A threonine near the start of a helix, with both its hydroxyl and its backbone available for hydrogen bonding, marks this site on a DZF domain-containing protein from an unclassified Rotaria. Beside it lies a hydrophobic patch rimmed by charged residues.

Target sequence: MNFFLCLGHSNWFTRCMFNHNNNLIVLRLLRHLQYIQTPLSYLNLWCLVLLVHKCQFQPINSITTLFRAVFTCLSCGILLPNKVGPGIIDPCEKDLADAADYLTNEQRSNITIYAQNIVRLIAFEQFDKIFSRDPQFSIRH

Starting minibinder, 63 residues: MERSEKVEKLVKAAREIGKRLGWSEEELAELAQRIAEEVVDKHPDEDDPYFVVYVHLLLAANR

Folding the sequences together gives this model.
């Protein structure tokens, strides 16, 4: 990683995330979902930050609305394989590159299917099923 | 709905959610009130305040 790019990403992170408490809370929730080994674990931290930033421009920027928007975005297919989805655009890169370019087609599909399930669970307020370790959602080798 | 009624409903929810998340009754005695008040006061625009209560309890356990 380029040292100057790290400094640019850190400054961008501070301006966009650190001063917005709801964004940080949602980011911590996404990290929890990675900790319990869901398909969200395929995404690196920078991809999670970019997703939250992309989704923060809602009419009502609340914790619930932002969390739902992240999974709605993924469920709509931004990561679909074979260039079907546009990916997660990194505004800090000159070429507007897909920050998730490292993902395999299978990983992209698994994240999308997972997000579709999470959107349904949010709609039915099944929060225990979202945040508990569930063999159905766990990535295994 | 009055602030006190909103807080009381969320305290009840926080105690139930907290038990499911593994918090002891003694831990919840003060924590549930603090979280309920924070949600009502700092997150008045939430369409699902029970989710926000859940989130605060979950993240507090992970510190």
């Amino acid at each position: 990683m380029n040292f100057f790019l790290c400094l640019g990403h850190s400054n961008w992170f501070t301006r966009c995330m650190f001063n917005h408490n709801n964004n940080l809370i949602v980011l911590r929730l996404l990290r929890h979902l990675q900790y319990i080994q869901t398909p969200l674990s395929y995404l690196n931290l920078w991809c999670l930050v970019l997703l939250v930033h992309k989704c923060q421009f809602q009419p009502i920027n609340s914790i619930t609305t932002l969390f739902r928007a992240v999974f709605t975005c993924l469920s709509c297919g931004i990561l679909l394989p074979n260039k079907v989805g546009p990916g997660i655009i990194d505004p800090c890169e000159k070429d507007l590159a897909d920050a998730a370019d490292y993902l395999t087609n299978e990983q992209r599909s698994n994240i999308t299917i997972y997000a579709q399930n999470i959107v349904r669970l949010i709609a039915f307020e099944q929060f225990d099923k979202i945040f508990s370790r569930d063999p159905q959602f766990s990535i295994r080798h | 709905m009055e602030r006190s009624e909103k807080v009381e409903k969320l305290v009840k929810a926080a105690r139930e959610i907290g038990k499911r998340l593994g918090w002891s009754e003694e831990e919840l005695a003060e924590l549930a009130q603090r979280i309920a008040e924070e949600v009502v006061d700092k997150h008045p625009d939430e369409d699902d305040p029970y989710f926000v209560v859940y989130v605060h309890l979950l993240l507090a356990a992970n510190r």

Every structure and outcome here reflects a computed view of the interface, and none was measured in a laboratory. Each candidate was made by mutating the best binder so far, the incumbent, and was compared with it.

Arg34→Leu + Val55→Leu was predicted to weaken binding greatly. The binder's Arg34, in helix 2, had no consistent target contact, while Val55, in helix 3, rested on target Leu29. The candidate could not be placed reliably. Leucine may have crowded position 55, but the two mutations were not separated.

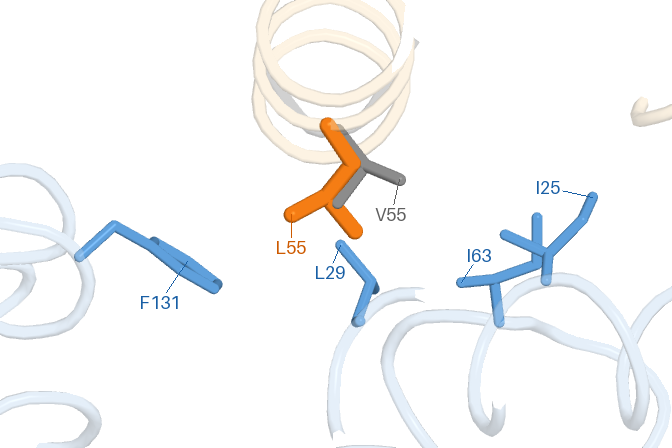
Val55→Leu near target Ile25, Leu29, Ile63 and Phe131, with the old side chain gray, the new one orange and target residues blue. Here and below, any dashes link polar atoms that lie close in one sampled model; the description keeps to bonds found in a majority of the models.

With Leu58→Lys, predicted binding was far weaker. This helix 3 leucine had lain against target His32 and Phe131, and no dependable binding mode remained. Partly burying a charged amine there was probably costly.

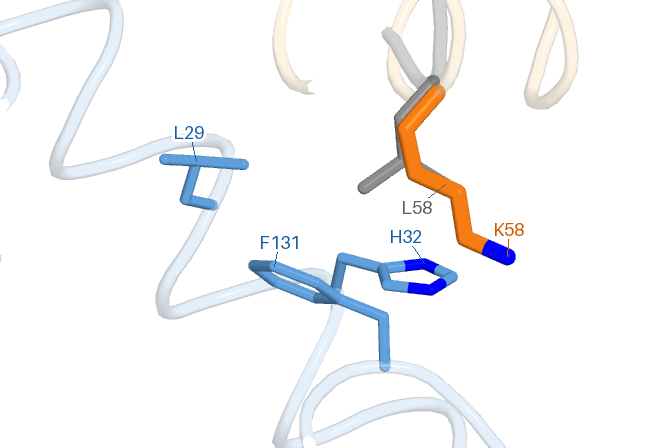
Leu58→Lys beside target Leu29, His32 and Phe131.

Glu46→Met + Leu58→Ile was computed to be highly unfavorable. The binder's loop residue Glu46 had hydrogen-bonded to target Ser62 and Thr64 and to the backbone of Ile63 and Thr64. Methionine cannot reproduce that network, and isoleucine reshapes the surface offered to target His32 and Phe131. Either could explain why the docking became uncertain.

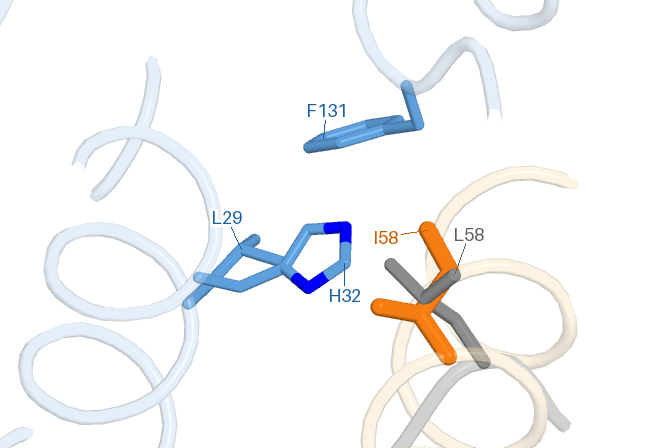
Leu58→Ile with target Leu29, His32 and Phe131.

Leu59→Ala was predicted to diminish binding sharply. From helix 3, the leucine had covered target Arg28 and Leu29, and its backbone had hydrogen-bonded to Arg28. Alanine keeps that backbone, yet no convincing complex emerged, suggesting that the side chain's packing mattered.

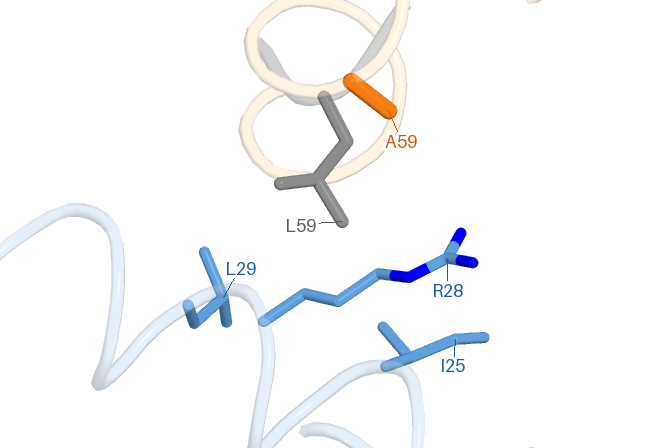
Leu59→Ala facing target Ile25, Arg28 and Leu29.

Glu46→Val made predicted binding much weaker. Valine has no oxygen with which to accept hydrogen bonds from the target's Ser62–Thr64 segment, and the binder's placement became unreliable. This single mutation implicated the lost carboxylate.

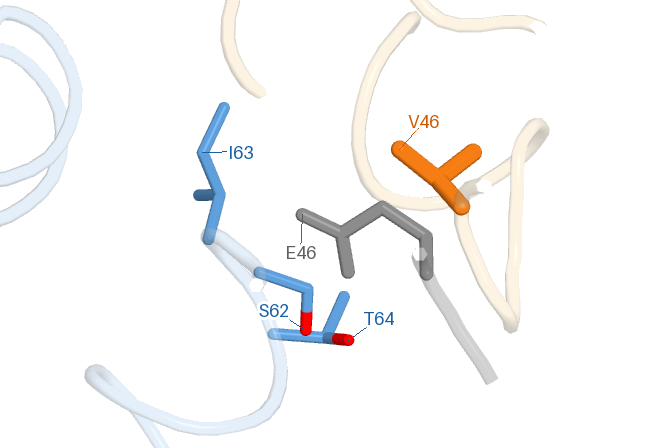
Glu46→Val at target Ser62, Ile63 and Thr64.

Glu46→Ile was predicted to be severely damaging too. A larger hydrocarbon might have nestled against target Ile63, but no trustworthy arrangement appeared. Extra hydrophobic surface apparently could not replace the hydrogen bonds.

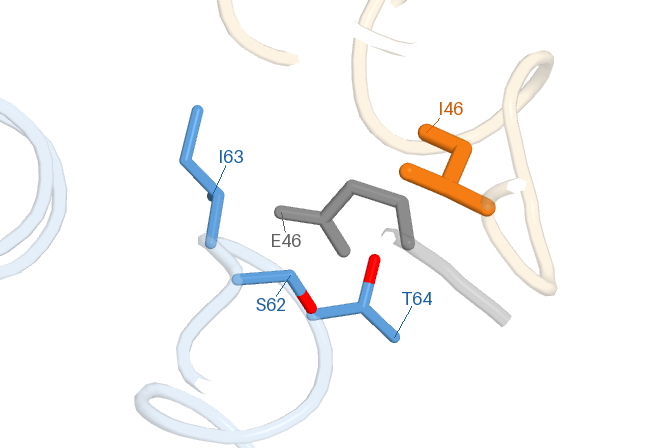
Glu46→Ile next to target Ser62, Ile63 and Thr64.

For Asp45→Tyr + Tyr54→Asn, predicted binding was far weaker. The binder's loop residue Asp45 had only grazed target Ile60, whereas Tyr54, in helix 3, had pressed against target Phe127, Asp128 and Phe131 and hydrogen-bonded to Asp128. Losing that ring seemed the likelier reason for the ill-defined complex, although neither mutation was tried alone.

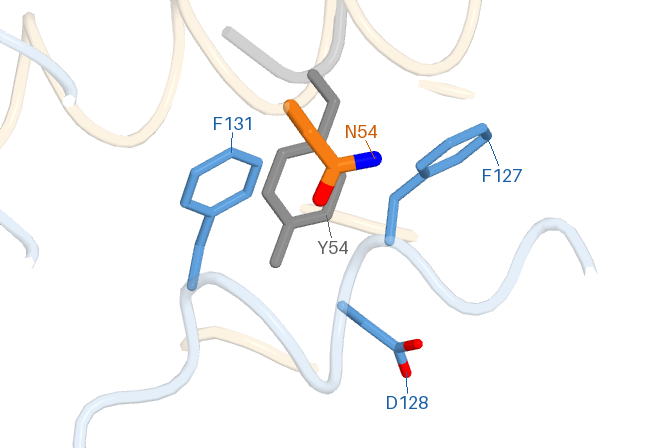
Tyr54→Asn opposite target Phe127, Asp128 and Phe131.

Glu46→Trp + Val55→Leu was computed to be strongly unfavorable. It replaced the loop's carboxylate with a bulky indole and enlarged the side chain facing target Leu29. The binder found no clear seat, as in earlier candidates altered at either position.

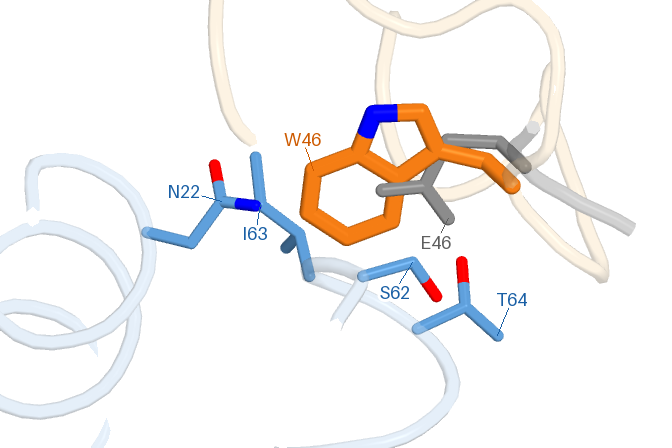
Glu46→Trp, superimposed on the earlier design's pose, with target Asn22, Ser62, Ile63 and Thr64.

Phe51→Leu + Leu59→Phe was predicted to weaken binding. The binder's Phe51, in helix 3, had sat among target Thr64, Phe67, Phe127 and Phe131. Leucine may have underfilled this aromatic hollow, or a ring at position 59 may have fitted poorly against target Arg28 and Leu29. The modelled complex was too uncertain to decide.

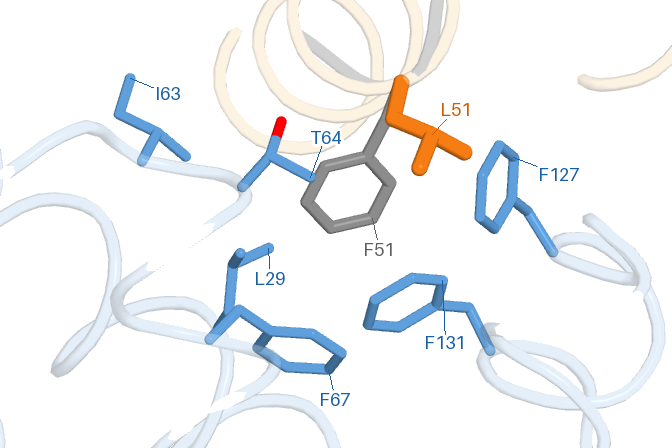
Phe51→Leu, overlaid on the earlier design's pose, among target Leu29, Ile63, Thr64, Phe67, Phe127 and Phe131.

Arg34→Lys + His56→Leu was predicted to strengthen binding, and this candidate became the incumbent. Neither position touched the target consistently before or after, so the contacts did not explain the gain. Leucine favors helices and might have steadied helix 3, but its contribution was not isolated.

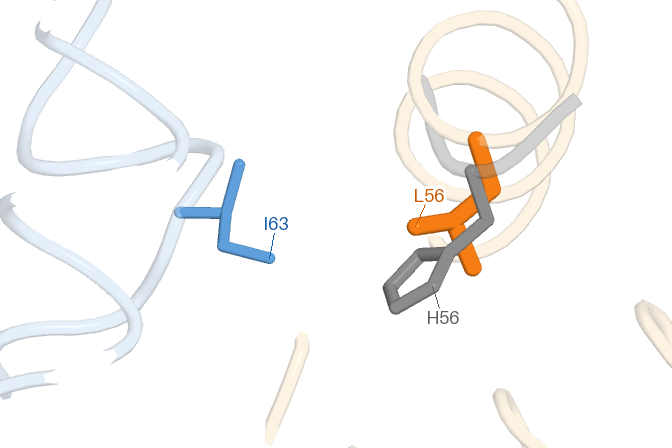
His56→Leu shown with target Ile63.

Val55→Met + Leu59→Trp left predicted binding much weaker than the new incumbent's. Both original side chains had met target Leu29, and both replacements were larger. No credible docking survived, possibly because this surface had little room for added bulk.

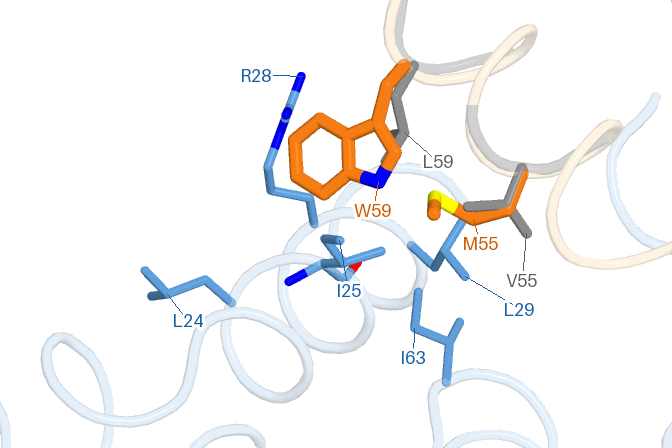
Val55→Met + Leu59→Trp, placed on the earlier design's pose, with target Leu24, Ile25, Arg28, Leu29 and Ile63.

His43→Tyr was predicted to be tolerated, with binding about unchanged, and was not carried forward. The loop histidine had merely brushed target Asn22 and Ile63. Tyrosine leaned on target Ile25 and Ile63 and hydrogen-bonded to Asn21, but the bond from the binder's Leu59 backbone to target Arg28 disappeared. The gains and the loss may have cancelled.

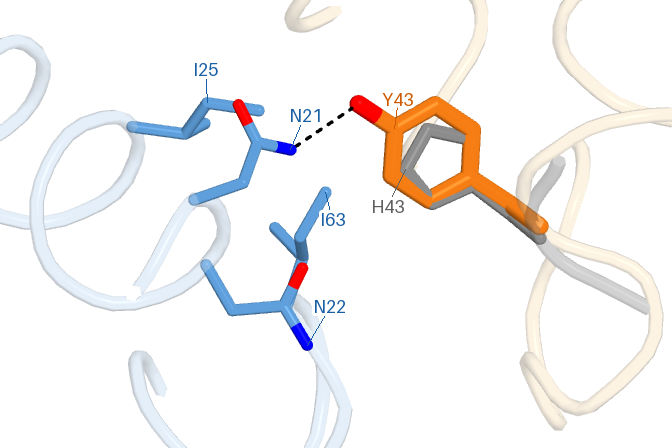
His43→Tyr near target Asn21, Asn22, Ile25 and Ile63.

Asp47→Ser + Phe51→Ala was predicted to be very damaging. It removed both the loop charge that had paired with target Arg68 and the ring lodged among the target's phenylalanines, leaving the binder's position in doubt. An emptied hollow was a plausible cause, though the effects could not be disentangled.

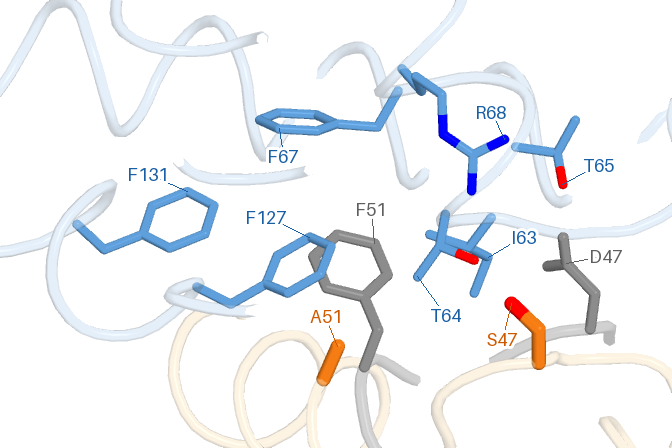
Asp47→Ser + Phe51→Ala with target Ile63, Thr64, Thr65, Phe67, Arg68, Phe127 and Phe131.

Glu46→Asp was predicted to boost binding and joined the incumbent. Aspartate preserved the hydrogen bonds to target Ser62 and Thr64 and to the backbone of Ile63 and Thr64, while its packing moved from Ile63 to Thr64. The binder's His43 and Phe51 now settled against target Ile63. The same carboxylate on a shorter tether probably drew the surfaces closer.

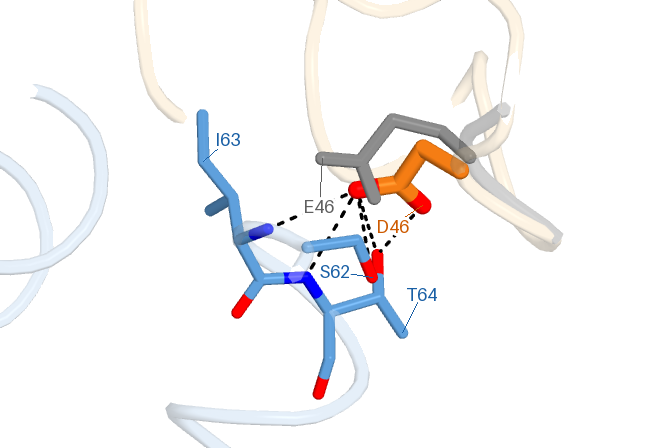
Glu46→Asp beside target Ser62, Ile63 and Thr64.

Asp47→Pro + Asp48→Asn was computed to be favorable, and both loop mutations were kept. The binder shifted, and position 47 traded its salt bridge with target Arg68 for proline packing against Thr64 and Thr65. Asn48 stayed against target Thr64 and hydrogen-bonded to it through its own backbone, without placing a negative charge near target Glu125. A stiffer loop, reduced repulsion or both may have helped.

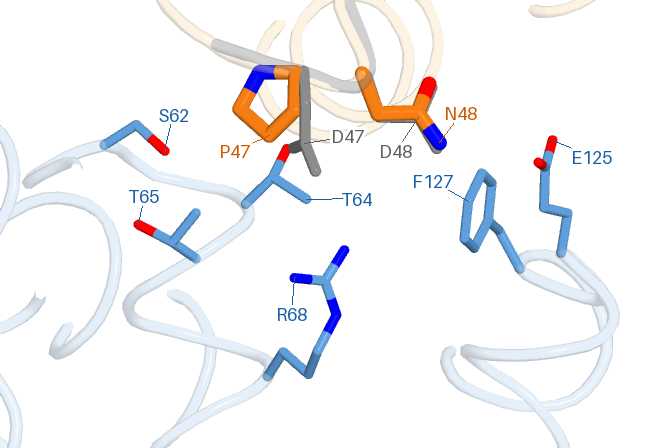
Asp47→Pro + Asp48→Asn with target Ser62, Thr64, Thr65, Arg68, Glu125 and Phe127.

Asn48→Ile + Leu59→Glu was predicted to diminish binding greatly. Ile48 added a contact with target Phe127, while Glu59 exchanged packing against target Arg28 and Leu29 for a salt bridge to Arg28. The binder moved, bringing its Tyr50 onto target Phe127 and Phe131 and its Phe51 onto target Ile130. However, its Arg20 lost a salt bridge to target Asp128, its His43 left target Ile63, and its Asp46 lost the hydrogen bond to target Ser62. The new contacts apparently did not repay those losses.

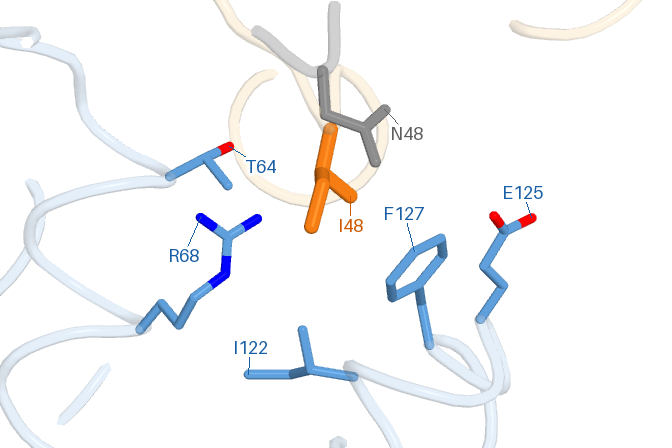
Asn48→Ile among target Thr64, Arg68, Ile122, Glu125 and Phe127.

The best design overall carried Arg34→Lys + Glu46→Asp + Asp47→Pro + Asp48→Asn + His56→Leu. Its interface was modelled with confidence, and its predicted binding was far stronger than the starting design's.

Final sequence: MERSEKVEKLVKAAREIGKRLGWSEEELAELAQKIAEEVVDKHPDDPNPYFVVYVLLLLAANR

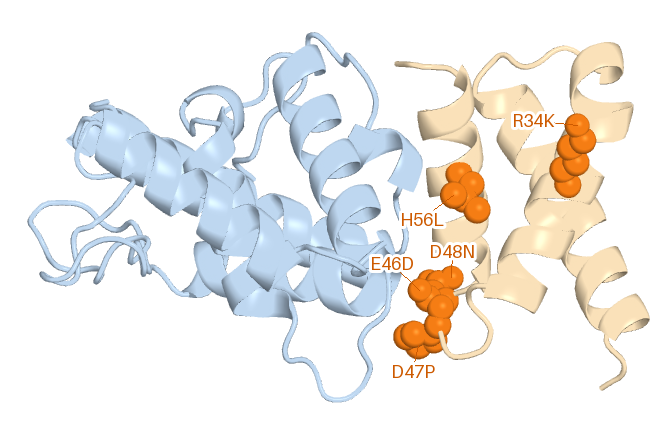
The final complex, with the target pale blue, the binder pale orange and side chains that differ from the start as orange spheres.

The predictions favored a binder that joined a polar loop anchor to a closely fitted hydrophobic helix. In the loop, they preferred a carboxylate at position 46, aspartate over glutamate, to engage the target's Ser62–Thr64 segment. Proline at 47 and neutral asparagine at 48 were favored as a pair, as were Lys34 and Leu56 outside the contact surface.

Along helix 3, the preferred binder kept aromatic Phe51 and Tyr54 against the target's phenylalanines, compact Val55 on target Leu29, and leucines at 58 and 59 against target His32 and Arg28, respectively. Its Arg20, never varied, paired with target Asp128. The predictions argued against hydrophobic residues at 46, lysine at 58 and alanine at 59. Less certainly, because the mutations came in pairs, they also discouraged removing the rings at 51 and 54, enlarging 55 or 59, and putting a charge at 59, even one able to form a salt bridge.